Q: The target is a C-type cytochrome from Bdellovibrionales: MKNSFLSTTTLMLLFLTVAQLAPCQSQIIAEATSNLVITCAGCHGTEGISNNPLWPNLAGQKKEYLSKQLLAFKNQDRKDPLMNPIASSLNEKDIELIAEHFSKKKE

The starting minibinder is: SDEDIYNKLITQELKRMMKEVKELAGDGDDPTRKFLNMNEAMLRAALAMKGSEQQPHIYEGIRKSLELMIEKLKNQ

Structure prediction before any mutation:
């Protein structure tokens, strides 16, 4: 009576409550992407449209091109005294997230 | 010089804003730590460009990045 019914119900309730306390993986990725994008937005604009003639728009550029340029800055294959130290802080996953984000923005 | 005074004042302001981000986010938040490291690297790069027309625009870019992050953290 007690062992088969109550134990099963208690285990199901504990499993459901623990699962609801953990953030889902997509929310964690969105948060990381948001912080990376905010860094870029200070110079390139929140929509990837720069109001400063010294810096290019990022909006609508091809994802593969953005990734290649960020990697080139990181590896110093493309030299710039500002973008090199910025890109050096990025891992390859960060570069992919940034490139994906701005490639989807309207020009 | 006037340029040295300006650079000192803007650096103090930007560092104060970075401290505000740390306080709002709390310790041990890896995405926020990376954000702050990138903005510190931008500030160091800007200070190394003494006399460049880019320098004040970089300071403004850092300020805008910090303002957006502070706004985000206050809305959480």
């Amino acid at each position: 009576m007690k062992n088969s019914f109550l134990s099963t119900t208690t285990l199901m309730l504990l499993f459901l409550t623990v699962a609801q306390l953990a953030p889902c993986q997509s929310q964690i990725i969105a948060e990381a992407t948001s912080n990376l994008v905010i860094t870029c937005a200070g110079c390139h604009g929140t929509e990837g449209i720069s109001n400063n003639p010294l810096w290019p728009n990022l909006a609508g550029q091809k994802k593969e091109y953005l990734s290649k340029q960020l990697l080139a800055f990181k590896n110093q294959d493309r030299k710039d005294p500002l973008m090199n130290p910025i890109a050096s802080s990025l891992n390859e996953k960060d570069i992919e997230l940034i490139a994906e984000h701005f490639s989807k923005k309207k020009e | 010089s006037d340029e040295d005074i300006y650079n000192k004042l803007i650096t103090q302001e930007l560092k104060r804003m970075m401290k505000e981000v740390k306080e709002l986010a709390g310790d041990g938040d890896d995405p926020t730590r990376k954000f702050l490291n990138m903005n510190e690297a931008m500030l160091r790069a800007a200070l190394a460009m003494k006399g460049s027309e880019q320098q004040p625009h970089i300071y403004e870019g850092i300020r805008k990045s910090l303002e957006l992050m502070i706004e985000k953290l206050k809305n959480q």

Where do they meet?

A: Binder helices 2 and 3 cover a largely helical site, including the target's E31 to T46, N52 to W55 and P81 to D94. All structures here are computed, so every effect on binding is a prediction, not a measurement.

Q: What happens with binder mutations F35Y, M49F, H57N and K64M?

A: F35 touches target I38 and T39, M49 touches P81 and L82, H57 hydrogen-bonds to N52 beside L54 and W55, and K64 meets G42. The modelled interface deteriorates. Y35 adds target N35, but F49 loses L82 and N57 keeps only W55, perhaps being too short to reach further.

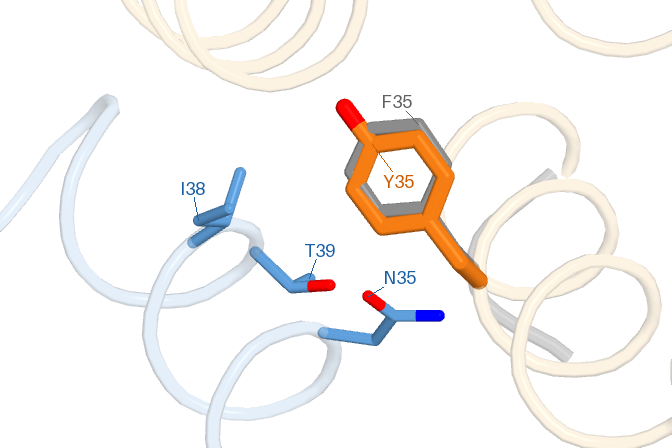
F35Y near target N35, I38 and T39, with old side chains gray, new ones orange and target residues blue. In every panel, a dashed line is a polar contact in that particular model; the description keeps to bonds found in a majority of the models.

Q: And K34T, L68M and M69Q?

A: K34 forms a salt bridge with target D94, L68 touches T46, and M69 touches N35 and I38. The modelled interface holds level, so the start remains the current lead. M68 reaches target I38 and A41, and Q69 hydrogen-bonds to N35, possibly offsetting the lost bridge.

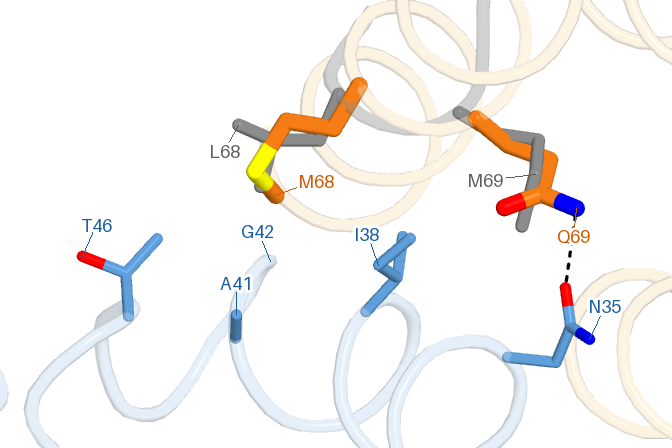
L68M and M69Q near target N35, I38, A41 and T46.

Q: Round three tries F35L, Q54E and K72H.

A: Besides F35's packing, Q54 touches target L54, while K72 pairs with E31, hydrogen-bonds to S34 and N35, and lies against I38. Here the modelled interface deteriorates. L35 trades target T39 for N35, and H72 keeps only I38, suggesting lysine's reach and charge matter.

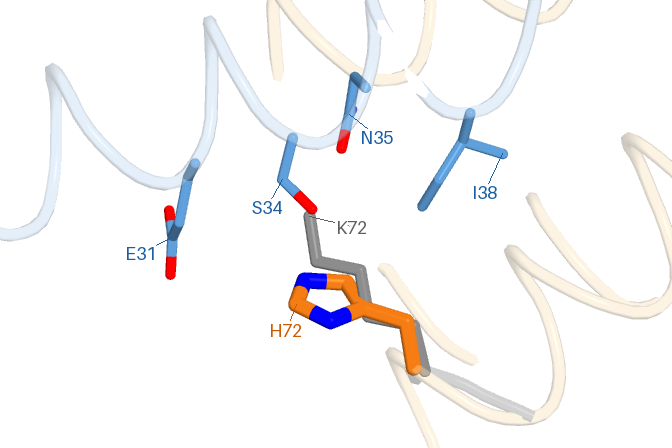
K72H near target E31, S34, N35 and I38.

Q: What about P31L, F35P and Y59L?

A: P31 touches target N35, F35 covers I38 and T39, and Y59 has no steady partner. The modelled interface is essentially unchanged, and nothing is kept. L31 meets target E31 and A32, while P35 settles against N35 and L36, so the aromatic ring seems replaceable.

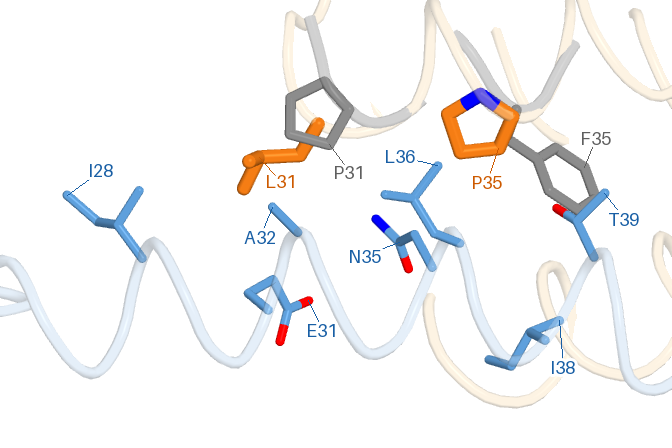
P31L and F35P near target E31, A32, N35 and L36.

Q: Suppose P31K and F35L come with A45I?

A: P31 and F35 sit along target N35 to T39, and A45 touches L82. The modelled interface deteriorates sharply. With no reliable placement of the binder, contacts cannot explain why.

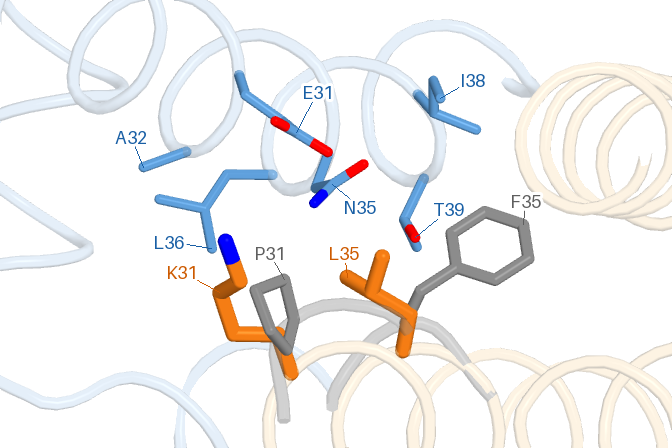
F35L and P31K near target N35, I38 and T39.

Q: How do A41L, G61K, L68F and K72L fare?

A: Binder A41 grazes target P85, G61 grazes G42 and C43, L68 meets T46, and K72 pairs with E31. A large deterioration of the modelled interface follows, leaving the pose uncertain. Crowding where small residues sat could contribute, as could losing the charge.

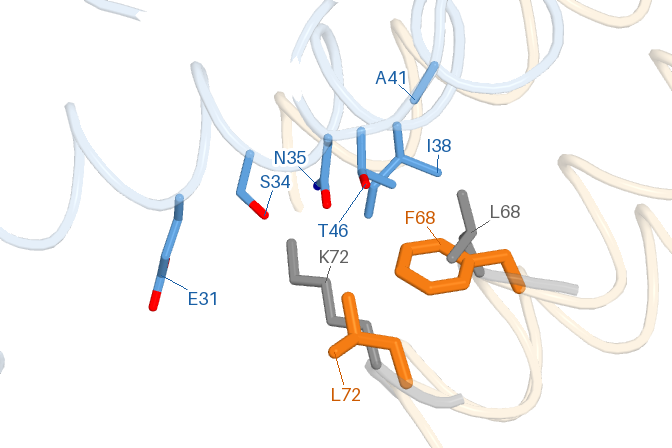
K72L and L68F near target E31, I38 and T46.

Q: Next come F35A, M38H and Q54R.

A: F35 and M38 share target T39, M38 also touches L90, and Q54 meets L54. The modelled interface deteriorates. H38 hydrogen-bonds to target T39 and R54 pairs with D80, but packing on I38, L90 and L54 goes from these positions, which may outweigh the polar gains.

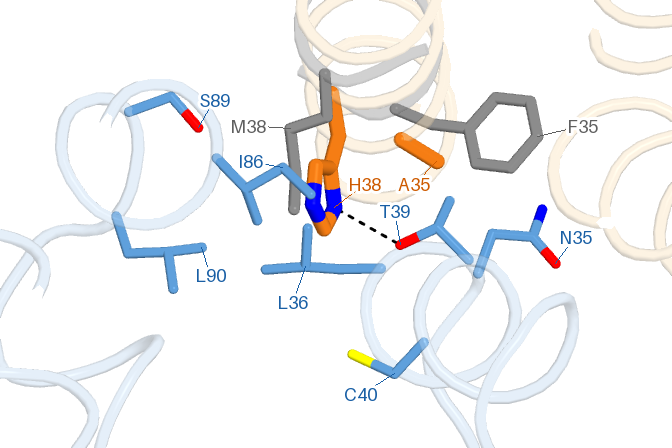
M38H and F35A near target N35, L36, T39 and I86.

Q: What of M38T, M42Y, Q54M and K64F?

A: M38 touches target T39 and L90, M42 touches L82 and I86, Q54 meets L54, and K64 meets G42. The modelled interface deteriorates badly. Shorter T38 loses target L90, but most contacts persist and do little to explain so large a drop.

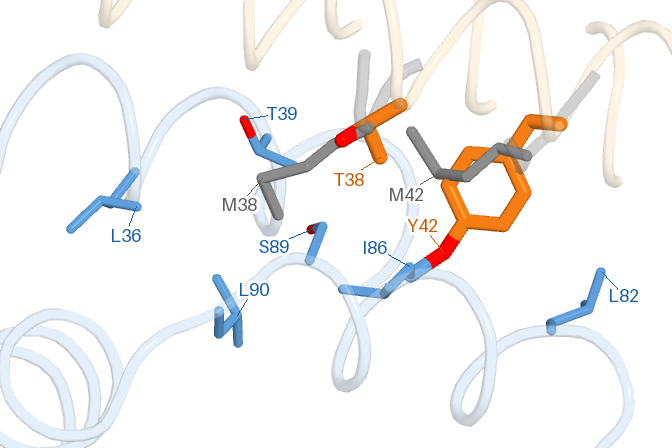
M38T and M42Y near target T39, L82, I86 and L90.

Q: And F35N, A45V, L68I and Q76M?

A: F35 covers target I38 and T39, A45 touches L82, L68 touches T46, and Q76 hydrogen-bonds to E31. This set makes the modelled interface deteriorate. Binder N35 hydrogen-bonds to target T39 and V45 adds P81, but I68 leaves T46 and M76 has no steady partner, both plausible costs.

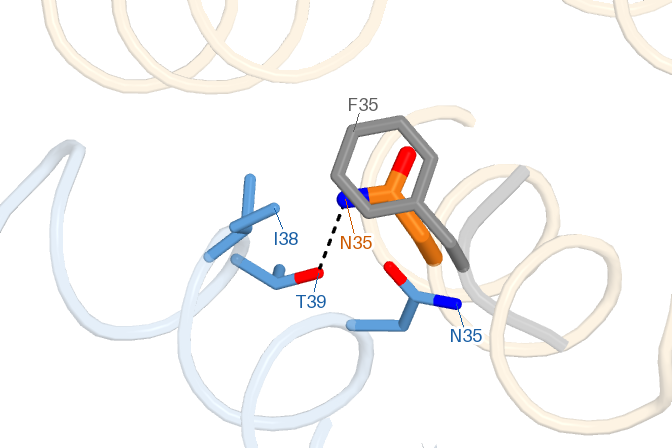
F35N near target N35, I38 and T39.

Q: Round ten brings K34R, M38F, A41N and I58V.

A: K34 pairs with target D94, M38 touches T39 and L90, binder A41 grazes P85, and I58 touches target W55 and L82. The modelled interface deteriorates. R34, F38 and N41 all reach target S89, yet V58 loses W55 and M42 loses L82. That hydrophobic packing may be worth more.

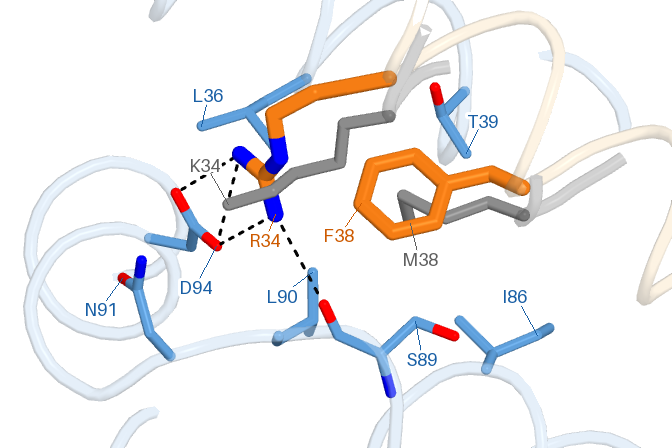
M38F and K34R near target L36, S89, L90 and D94.

Q: What do K34T, F35P, N37K and L68M do?

A: K34 pairs with target D94, F35 covers I38 and T39, N37 lacks a steady partner, and L68 touches T46. The modelled interface improves, making this the current lead. T34 and P35 meet target L36, K37 grazes S89, and M68 spans I38, A41 and T46. Broader packing probably helps, though no single mutation can be credited.

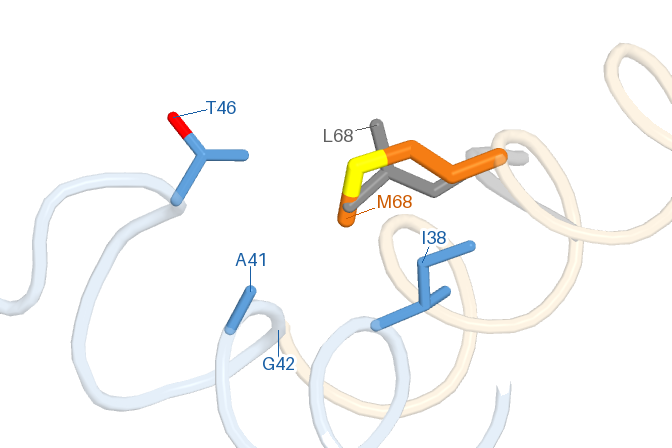
L68M near target I38, A41 and T46.

Q: From there, what about P31E, M42E, A45I and G61I?

A: P31 meets target E31 and N35, M42 and A45 share L82, M42 also touches I86, and G61 grazes G42 and C43. The modelled interface deteriorates severely, and no dependable pose emerges. A charge facing the hydrophobic patch, or added bulk, might be responsible.

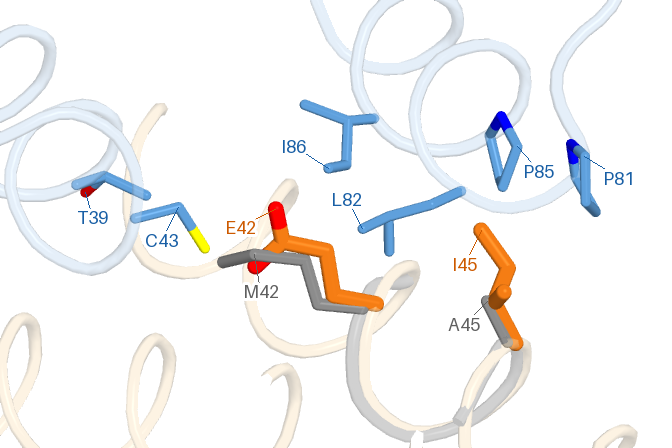
A45I and M42E, overlaid on the earlier design's pose, near target L82, P85 and I86.

Q: And A41M, I58Q and M69F?

A: Binder A41 now rests on target P85, I58 touches W55 and L82, and M69 touches I38. There is a steep deterioration in the modelled interface. M41 keeps target P85 and F69 adds N35, but Q58 loses W55, M38 loses I86 and M42 loses L82, suggesting disturbed hydrophobic packing.

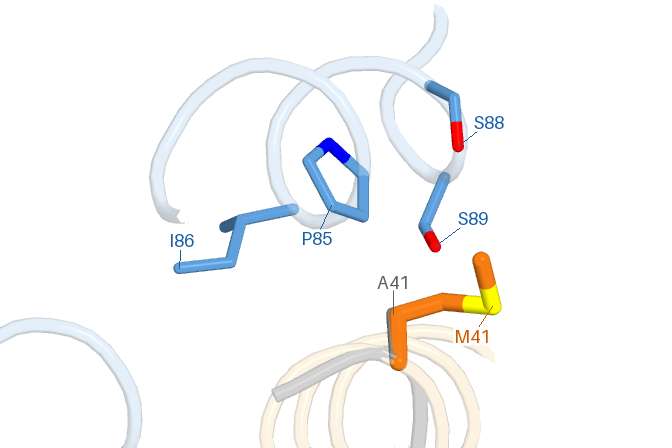
A41M near target P85, I86 and S89.

Q: How about T32M, N39Y and S52T?

A: T32 only brushes target N35, N39 brushes T39, and S52 has no steady partner. The modelled interface improves, and this becomes the current lead. M32 packs against target N35 and Y39 against T39, while S65 hydrogen-bonds to the backbone of target I38. Filling these loose spots may outweigh some lost contact with L82 and I86.

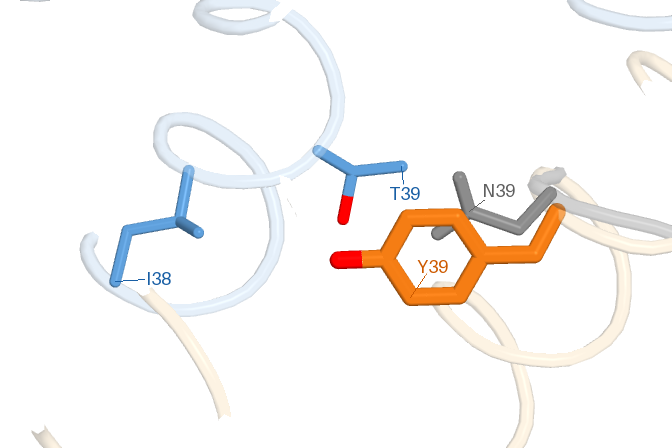
N39Y near target I38 and T39.

Q: What follows from P35I, M38Q, M69F and K72E?

A: P35, M69 and K72 all meet target N35, M69 and K72 also touch I38, K72 pairs with E31, and M38 touches T39 and L90. The modelled interface deteriorates greatly, with no trustworthy pose. Repulsion between E72 and target E31 is one possible cause.

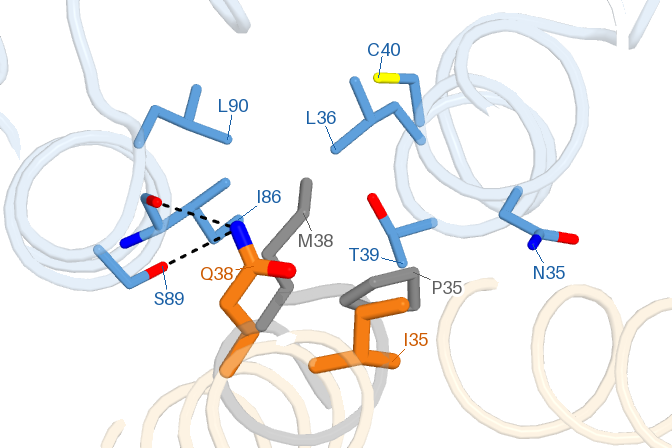
M38Q and P35I near target N35, T39 and L90.

Q: And P35F, T52S and M68L?

A: P35 touches target N35, T52 has no steady partner, and M68 touches target A41 and T46. With these reversions, the modelled interface deteriorates. F35 still meets target N35, but L68 merely skims I38 and T46, hinting that methionine's reach is useful.

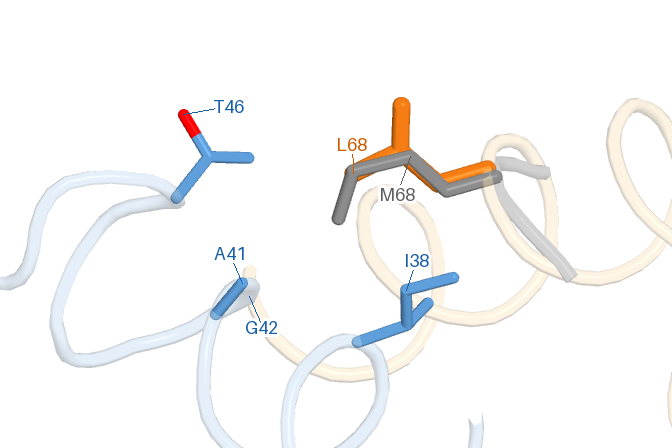
M68L near target I38, A41 and T46.

Q: Which design comes out best?

A: The round fourteen lead, carrying T32M, K34T, F35P, N37K, N39Y, S52T and L68M, has a confidently predicted interface that improves on the start: SDEDIYNKLITQELKRMMKEVKELAGDGDDPMRTPLKMYEAMLRAALAMKGTEQQPHIYEGIRKSLEMMIEKLKNQ

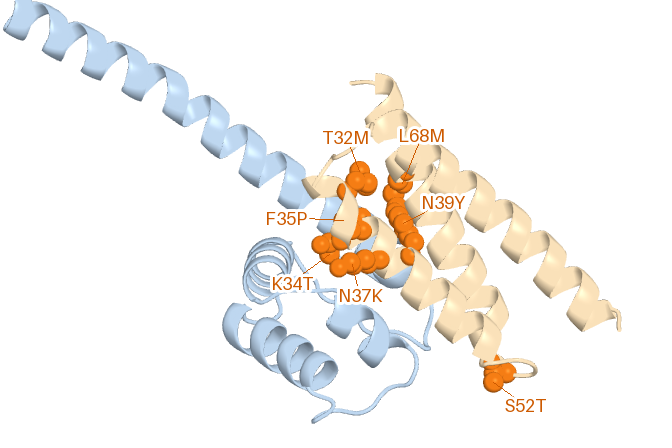
The final complex, with the target pale blue, the binder pale orange and changed side chains as orange spheres.

Q: What does this target want from a binder?

A: The predictions favor flexible hydrophobic side chains: M38 and M42 against target T39, I86 and L90, M49 and I58 against L82, and M68 and M69 along I38 to T46. They also favor M32, T34, P35 and Y39 packing along target N35 to T39. Polar anchors come from H57 at target N52, and K72 and Q76 at target E31, whereas the bridge to D94 appears dispensable.

Because mutations come in groups, the cautions are tentative. The predictions argue against enlarging binder A41, A45 or G61, putting polar residues at binder positions 38, 42 or 58, and removing the positive charge at 72.